The target is the HTH luxR-type domain-containing protein from Actinoplanes. Domains of this family are helix-turn-helix modules best known for binding DNA in bacterial transcription regulators.

Target sequence: MTGYNVRERVYVTPAQQEVLRLLAEGDTDQEIAATLGVSKGTVETHIKALRWALTACNRTHVVARGYQEGLLPTDRKVTS

The starting design is a minibinder of 70 residues.

Starting design: MSEREFRKAIVRLLAELPPGSIELIRRKQELKGEAEDPEAGRRVLLEIADDFAEAGEPEDAAMARELAAS

Backbone model:
Amino acid sequence: MTGYNVRERVYVTPAQQEVLRLLAEGDTDQEIAATLGVSKGTVETHIKALRWALTACNRTHVVARGYQEGLLPTDRKVTS
Amino acid sequence: MSEREFRKAIVRLLAELPPGSIELIRRKQELKGEAEDPEAGRRVLLEIADDFAEAGEPEDAAMARELAAS
Repeated sequence: MTGYNVRERVYVTPAQQEVLRLLAEGDTDQEIAATLGVSKGTVETHIKALRWALTACNRTHVVARGYQEGLLPTDRKVTS
Repeated sequence: MSEREFRKAIVRLLAELPPGSIELIRRKQELKGEAEDPEAGRRVLLEIADDFAEAGEPEDAAMARELAAS
């Protein structure tokens, strides 16, 4: 789907989206691995992919970019 | 507010609002008192500041440092 905004949206895979959501919660790689039922190494690979997709250099920047790109829920009013 | 919850709130706040906005200033002052352990809260803020500085986001870094110092 295209056309609502003139900006190109960042795409991440469903697995990467789940990792991004848990990163935003402050979970460690080990906690994320346990939640998703994958190895810690798999989580690290997903984080690398997120850094690349979001043009981010560290975990904090990935999360900030996730909010800015609309991949994470914001604290803004959800009504109106 | 736990250290984890505090970190989440600060990163979301800095990502959502333009640096220096009146709303950002108001929201960060509200959050300053929310940390259960002020020493841990300050450490978290300095870590966030260092991460944003590394990422080339100097205004967000400065805002996090300012909150840690106050």

Structures and binding changes alike came from computation; nothing was measured in the lab.

In the predicted complex, the starting design used helix 1 and helix 3 to grip the target. At one end of helix 1, binder R4 formed salt bridges with target D27 and E31, and binder K8 paired with target E25. Midway along, binder V11 packed on target V63 and A64, with binder A15 close by against A64 and Y67. Binder R12 reached target Y67, T74 and D75, and binder E16 touched T74. From helix 3, binder D51 hydrogen-bonded to target N58 and T60, F52 packed on T60 and A64, E54 met C57 and N58, and A55 rested on H61. Helix 2 lay away from the target.

Each variant below was built on the current lead, which at first was the starting design.

Variant 1: K8A + A55V

The K8A + A55V variant ranked far worse than the starting design. In the current lead, binder K8 on helix 1 packed on target E25 and formed a salt bridge with it, while binder A55 on helix 3 packed on target H61. The model could not place either new side chain with confidence, so the contacts offer no direct explanation. K8A removed a positive charge facing an acidic residue, and A55V added bulk beside H61; either could plausibly have hurt, and the pair cannot be separated here. The starting design remained the lead.

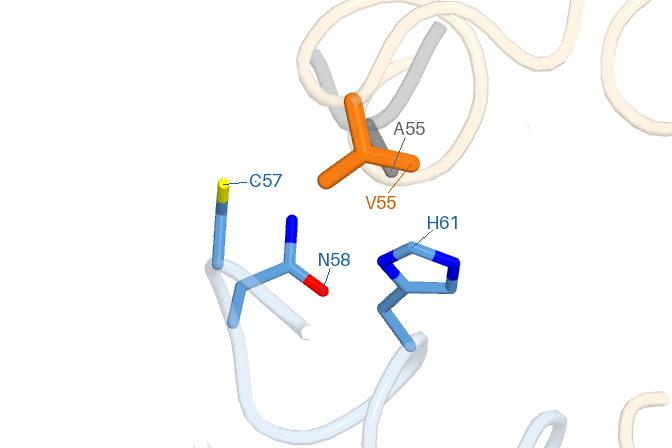
Close-up of A55V, with the old side chain in gray, the new one in orange, and target residues C57, N58 and H61 in blue. These views use one predicted model apiece and draw its polar contacts as dashes; the discussion ignores those that don't recur across predictions.

Variant 2: R12M

The R12M edit left the predicted ranking essentially unchanged. Binder R12, on helix 1, had packed on target Y67, T74 and D75, with a hydrogen bond to Y67 and a salt bridge to D75. M12 gave up the polar interactions but still packed on the same target residues. A likely reading is that methionine's nonpolar bulk made up for the lost charge. With no clear gain, the edit was not carried forward.

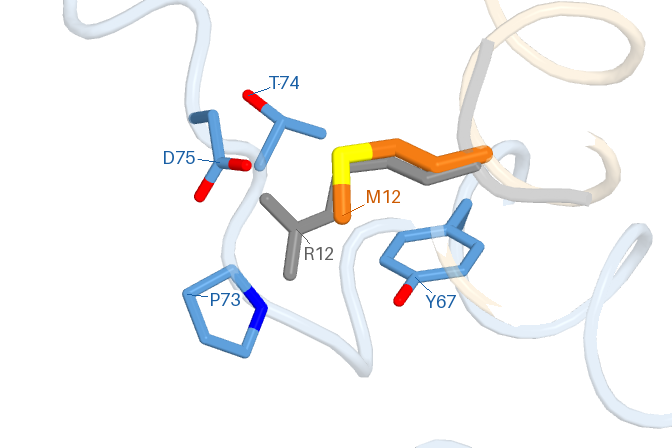
Close-up of R12M, with target residues Y67, P73, T74 and D75.

Variant 3: K28A

The K28A edit was predicted to stabilize the complex. Binder residue 28 is on helix 2 and had no steady contact with the target either before or after the edit, so its effect was not a direct one. Elsewhere, binder E57, in the loop after helix 3, gained a hydrogen bond to target H61 and packed on it, while binder R12 lost its salt bridge with target D75. The new E57 contact may have contributed, but nothing in the contacts shows how a change at position 28 would produce it. This variant became the current lead.

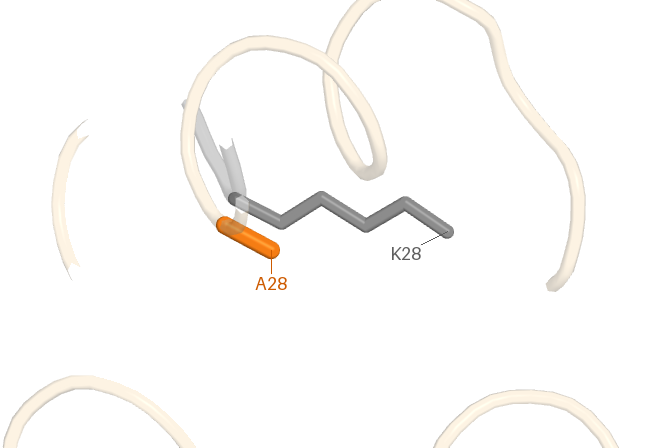
Close-up of K28A, where no target residue is close enough to be drawn.

Variant 4: R4Y + K8L

The R4Y + K8L variant was strongly disfavored by the calculation. In the current lead, binder R4 packed on target G26 and formed salt bridges with D27 and E31, while K8 packed on and paired with E25. Y4 kept only the packing on G26. L8 lost its salt bridge but packed on A24, E25 and G26. The variant therefore removed two positive charges from a stretch of helix 1 that faces acidic target residues, a plausible cause of the drop, though the share of each edit is unknown. The lead stayed as it was.

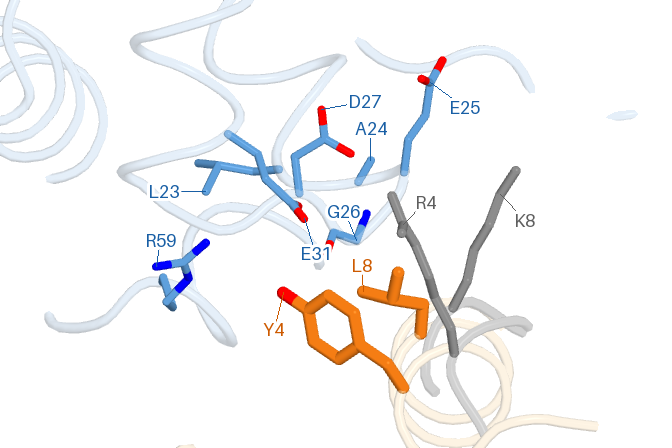
Close-up of R4Y + K8L, with target residues L23, A24, E25, G26, D27, E31 and R59.

Variant 5: A15S + E57Q

Together, A15S + E57Q ranked worse than the current lead. Binder A15, on helix 1, had packed on target A64 and Y67, and its backbone had hydrogen-bonded to Q68. S15 kept the packing but lost the backbone hydrogen bond. In the loop after helix 3, E57 had packed on and hydrogen-bonded to H61, whereas Q57 held no steady contact with the target. Binder R12 regained its salt bridge with D75, but this did not offset the predicted loss. Replacing the acidic E57 with a neutral side chain may have weakened its attraction to H61, yet the result cannot be assigned to one edit. Neither was kept.

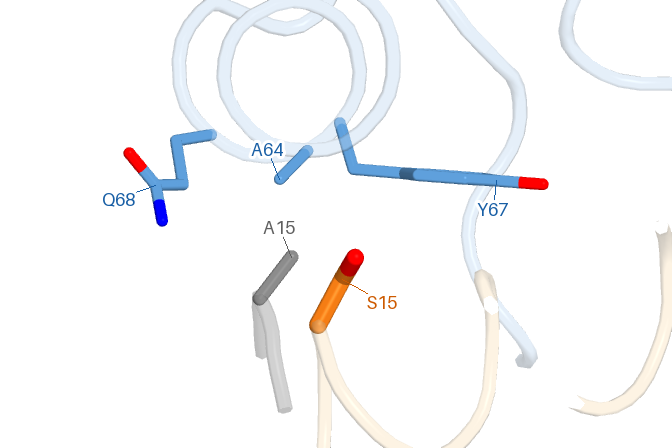
Close-up of A15S, with target residues A64, Y67 and Q68.

Variant 6: A55M

The A55M edit was predicted to destabilize the complex severely. Binder A55, on helix 3, packed on target H61 in the current lead; M55 had no reliable predicted position. The lost detail limits the explanation, but methionine is much larger than alanine, and the space beside H61 may not accommodate it. The lead was unchanged.

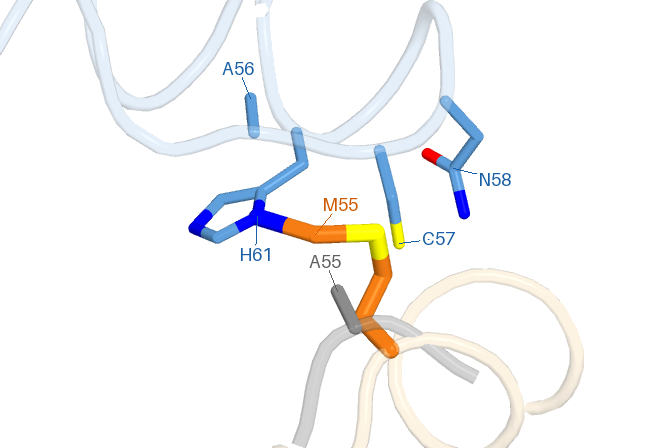
Close-up of A55M, with target residues A56, C57, N58 and H61.

Variant 7: V11F + A55W

The V11F + A55W variant underperformed badly in silico. Binder V11, near the middle of helix 1, had packed on target V63 and A64, and binder A55 had packed on H61. Neither aromatic replacement could be positioned confidently. Both edits added considerable size at places where the lead had small, close-packed side chains, so crowding is a reasonable suspicion. The variant does not show whether V11F would be harmful alone. Both edits were dropped.

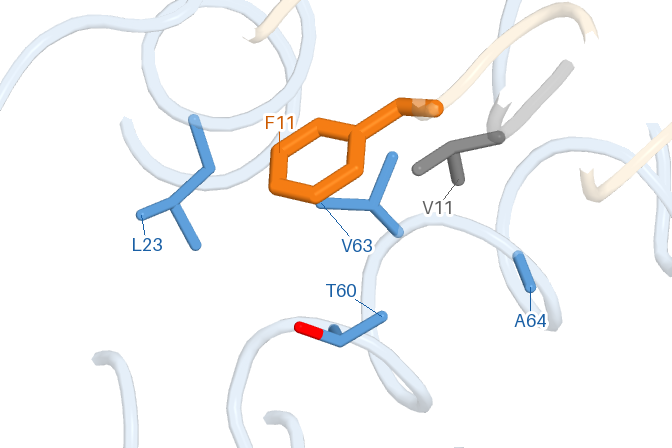
Close-up of V11F, with target residues L23, T60, V63 and A64.

Variant 8: R4L

With R4L as the only edit, the design ranked worse than the current lead. Binder R4, near the start of helix 1, had packed on target G26 and formed salt bridges with D27 and E31. L4 still packed on G26 but lost the salt bridges. Leucine has no charge with which to replace them, which probably accounts for the predicted loss. Arginine stayed at position 4.

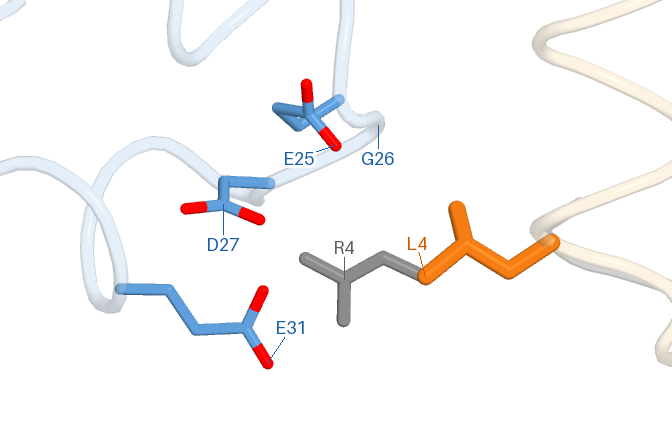
Close-up of R4L, with target residues E25, G26, D27 and E31.

Variant 9: A55I

The calculation strongly disfavored A55I. Binder A55, on helix 3, had packed on target H61, but the model gave no trustworthy placement for I55. Isoleucine is bulkier than alanine, and, as with methionine at this position, the added size may not fit beside the target. The lead kept its alanine.

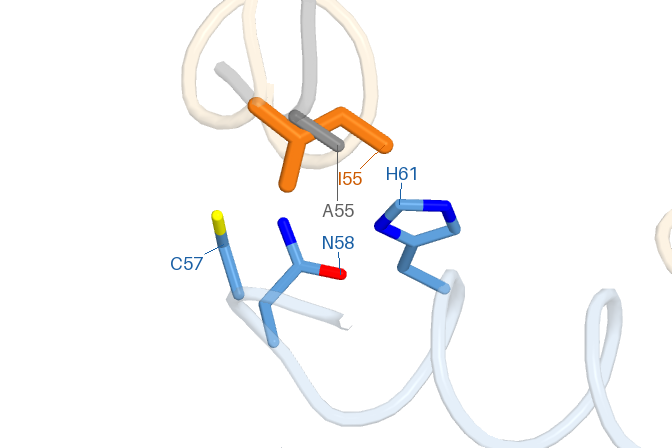
Close-up of A55I, with target residues C57, N58 and H61.

Variant 10: D51E

Although it preserved the negative charge, D51E ranked far worse. Binder D51, on helix 3, had packed on target N58 and T60, with its backbone hydrogen-bonded to N58 and its side chain to T60. E51 retained all of these contacts and added a side-chain hydrogen bond to the backbone of T60. On helix 1, binder A15 lost its backbone hydrogen bond to target Q68. The local contacts alone would not predict such a large drop; the longer glutamate may have disturbed how the helices sat together, but that is only an inference. Aspartate was retained.

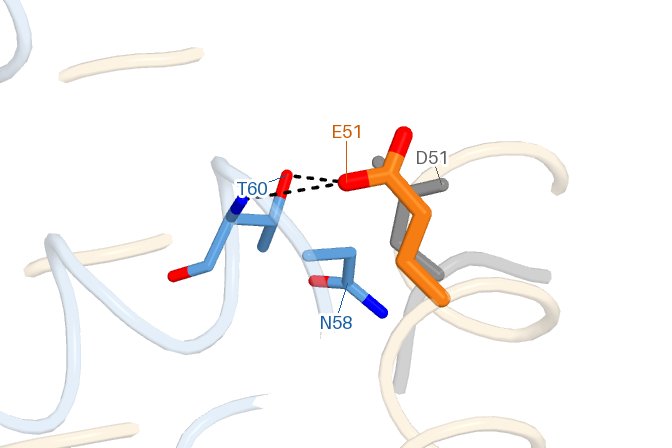
Close-up of D51E, with target residues N58 and T60.

Variant 11: K8M

The K8M edit was predicted to stabilize the complex by a large margin. On helix 1, binder K8 had packed on target E25 and formed a salt bridge with it. M8 gave up that salt bridge and packed on A24, E25, G26 and V63 instead. Nearby, the side chain of binder R4 gained a hydrogen bond to the backbone of G26, and binder V11 added packing on T60. The likely benefit was that a nonpolar side chain suited the largely nonpolar surface formed by A24, G26 and V63 better than a charged one. This variant became the current lead.

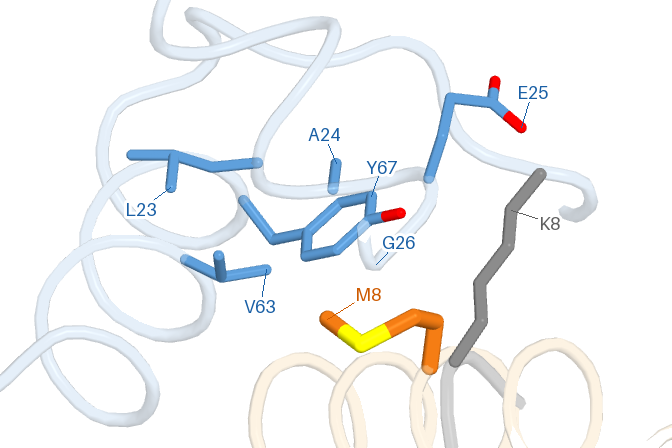
Close-up of K8M, with target residues L23, A24, E25, G26, V63 and Y67.

Variant 12: E16A

Predicted binding barely moved with E16A. Binder E16, toward the end of helix 1, had packed on target Y67 and T74; A16 made no steady contact with the target. The short alanine side chain could not replace that packing, yet the ranking held, which suggests that the E16 contacts contributed little. The edit was not adopted.

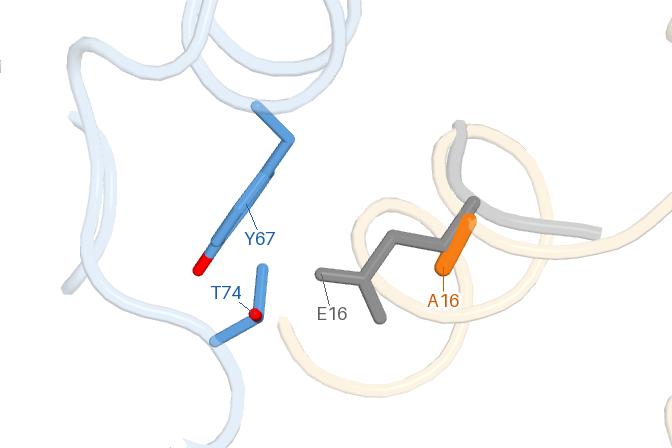
Close-up of E16A, with target residues Y67 and T74.

Variant 13: A40D

The A40D edit was also close to neutral in the calculation. Binder position 40 lies at the start of helix 3, away from the target, and neither alanine nor aspartate made a steady contact there. With no target residue nearby, the added negative charge probably had little to act on. The lead did not change.

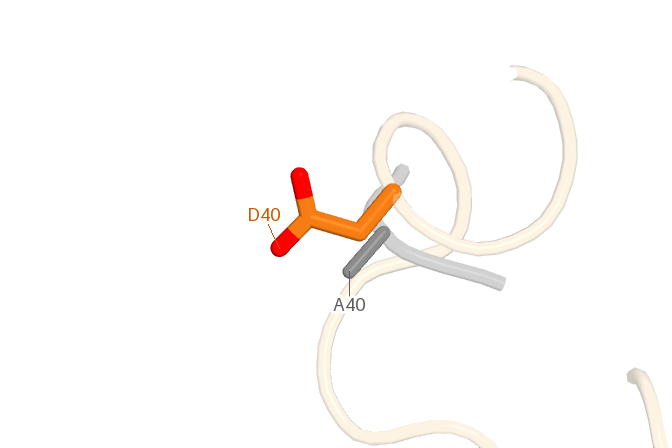
Close-up of A40D, where no target residue is close enough to be drawn.

Variant 14: M8F

Exchanging one nonpolar side chain for another, M8F ranked far worse than the current lead. Binder M8, on helix 1, had packed on target A24, E25, G26 and V63. F8 still packed on A24, G26 and V63 but no longer on E25. That modest change in contacts does not fully explain the size of the drop. Phenylalanine's rigid ring may have fitted this surface less well than methionine's flexible chain. Methionine remained in place.

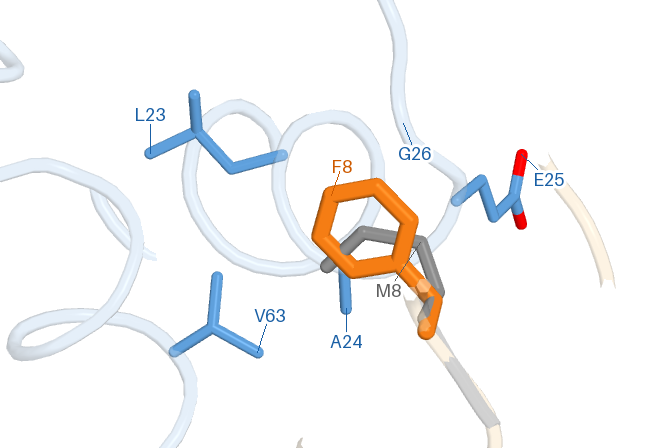
Close-up of M8F, with target residues L23, A24, E25, G26 and V63.

Variant 15: E54Q

The E54Q edit performed about as well as the current lead in silico. Binder E54, on helix 3, had packed on target C57 and hydrogen-bonded to N58. Q54 made only faint contact with those residues. Since the ranking hardly changed, neither the negative charge nor the closer contact at position 54 appears to have mattered much. The lead kept E54.

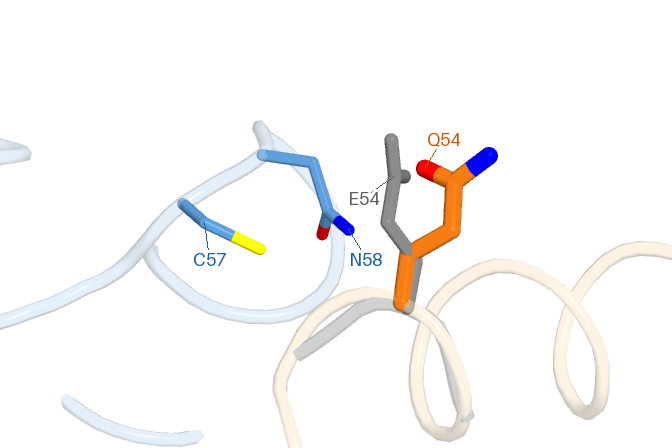
Close-up of E54Q, with target residues C57 and N58.

Variant 16: A15R + D51L

Combining A15R + D51L was predicted to destabilize the complex strongly. Binder A15, on helix 1, had packed on target A64 and Y67 while its backbone hydrogen-bonded to Q68. Binder D51, on helix 3, had packed on N58 and T60, with hydrogen bonds to both. The model could not settle either replacement at the interface. A15R put a large, charged side chain in a tight spot, and D51L removed a polar one that hydrogen-bonded to T60; either change might have caused the loss. Neither was carried forward.

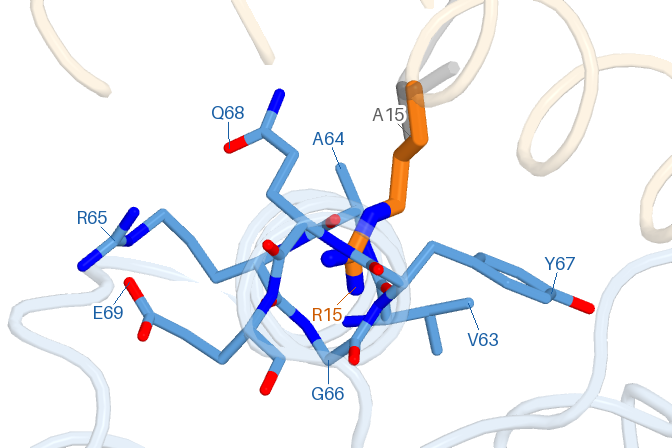
Close-up of A15R laid onto the earlier design's pose, with target residues V63, A64, R65, G66, Y67, Q68 and E69.

Variant 17: E16R

Reversing the charge with E16R made no meaningful difference to the ranking. Binder E16, on helix 1, had packed on target Y67 and T74, and R16 packed on the same residues. The similar result suggests that the sign of the charge matters little at this position. The lead remained unchanged.

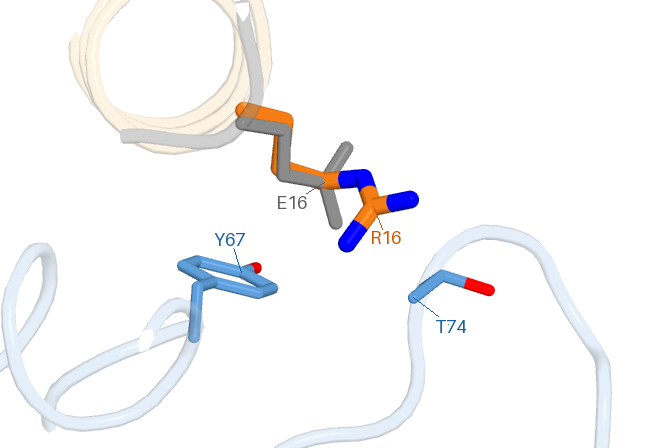
Close-up of E16R, with target residues Y67 and T74.

Variant 18: D51L

On its own, D51L ranked far worse than the current lead. Binder D51 had packed on target N58 and T60, its backbone hydrogen-bonded to N58 and its side chain to T60; L51 had no dependable predicted position. Leucine cannot form the side-chain hydrogen bond to T60, which probably contributed to the loss. This single edit was enough for a large predicted drop, so the effect of A15R in the earlier pair remains unresolved. Aspartate stayed at position 51.

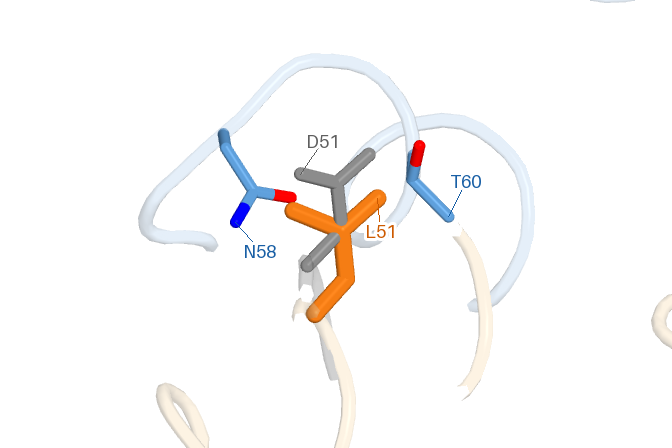
Close-up of D51L laid onto the earlier design's pose, with target residues N58 and T60.

Variant 19: E36R + G41A

The E36R + G41A variant outperformed the current lead in silico. Binder position 36 is in the loop before helix 3, and position 41 is near the start of that helix. Neither residue had a steady target contact before or after the edits, so the contacts do not explain the gain. Alanine generally favors helical structure more than glycine does, and G41A may therefore have steadied helix 3, but the pair does not reveal which edit mattered. Both were carried forward.

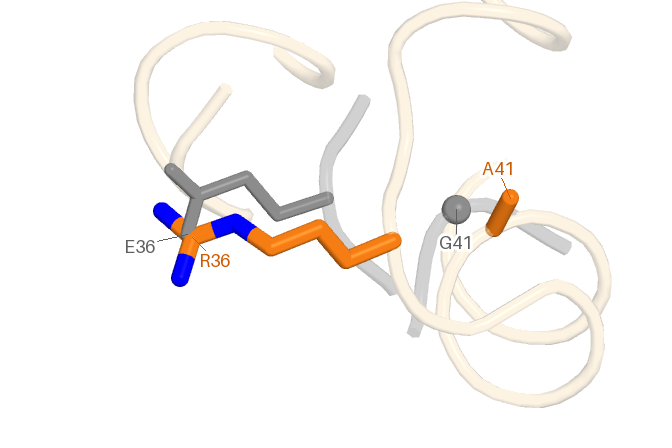
Close-up of E36R + G41A, where no target residue is close enough to be drawn.

The best design overall

The last variant was the best of the series and ranked far better than the starting design. It carried K8M, K28A, E36R and G41A.

Final design: MSEREFRMAIVRLLAELPPGSIELIRRAQELKGEARDPEAARRVLLEIADDFAEAGEPEDAAMARELAAS

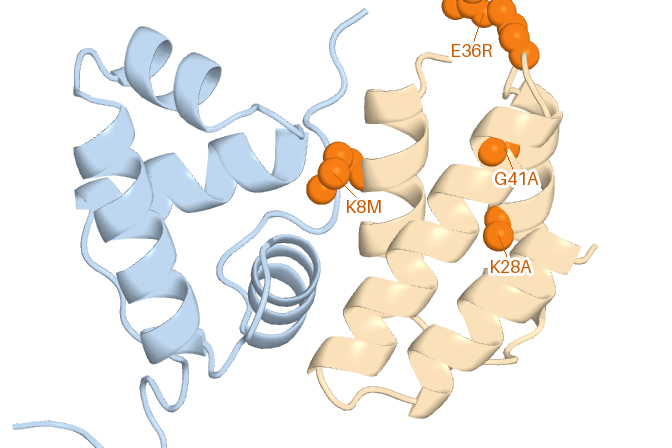
The whole final complex, with the target in pale blue, the binder in pale orange, and the side chains that differ from the start shown as orange spheres.

Its interface was predicted with confidence. On helix 1, binder R4 held target G26, D27 and E31, M8 packed on A24, G26 and V63, and V11 covered T60, V63 and A64. R12 again formed a salt bridge with D75. On helix 3, D51 kept its hydrogen bonds to N58 and T60, and A55 and E57 both met H61.

What this target wants from a binder

The predictions favored a nonpolar core flanked by well-placed charge. At binder position 8, facing target A24, G26 and V63, methionine was clearly preferred to lysine, and phenylalanine was a poor substitute for it. Being nonpolar was therefore not sufficient; shape appeared to matter too. Alanine and leucine at this position were tried only alongside other edits, so their own effects remain open.

Binder position 4 called for a positive charge near target D27 and E31. Leucine kept the packing on G26 but ranked worse, and tyrosine was tested only together with K8L.

Binder position 51 favored aspartate specifically, beside target N58 and T60. Leucine was strongly disfavored, and so was glutamate, so a negative charge alone did not suffice. Binder position 55, against target H61, favored alanine: methionine and isoleucine each brought a large predicted loss, and the valine and tryptophan variants, which included other edits, pointed the same way. Bulk is best avoided there.

Small A15 and V11 fitted the surface around target V63, A64 and Y67, but larger replacements were tried only in combinations. E57 likewise looked useful beside H61, without an isolated test. F52 packed on T60 and A64 throughout, but was never varied.

Other contacts were more forgiving. Binder positions 12, 16 and 54 tolerated the edits tried, even where salt bridges, hydrogen bonds or packing were lost, so a visible contact was not always an important one. Positions away from the target also deserved attention: K28A helped without touching it, as did E36R + G41A as a pair, while A40D was neutral. For a new binder, the predictions favor securing positions 4, 8, 51 and 55 first, then looking for gains in the supporting scaffold.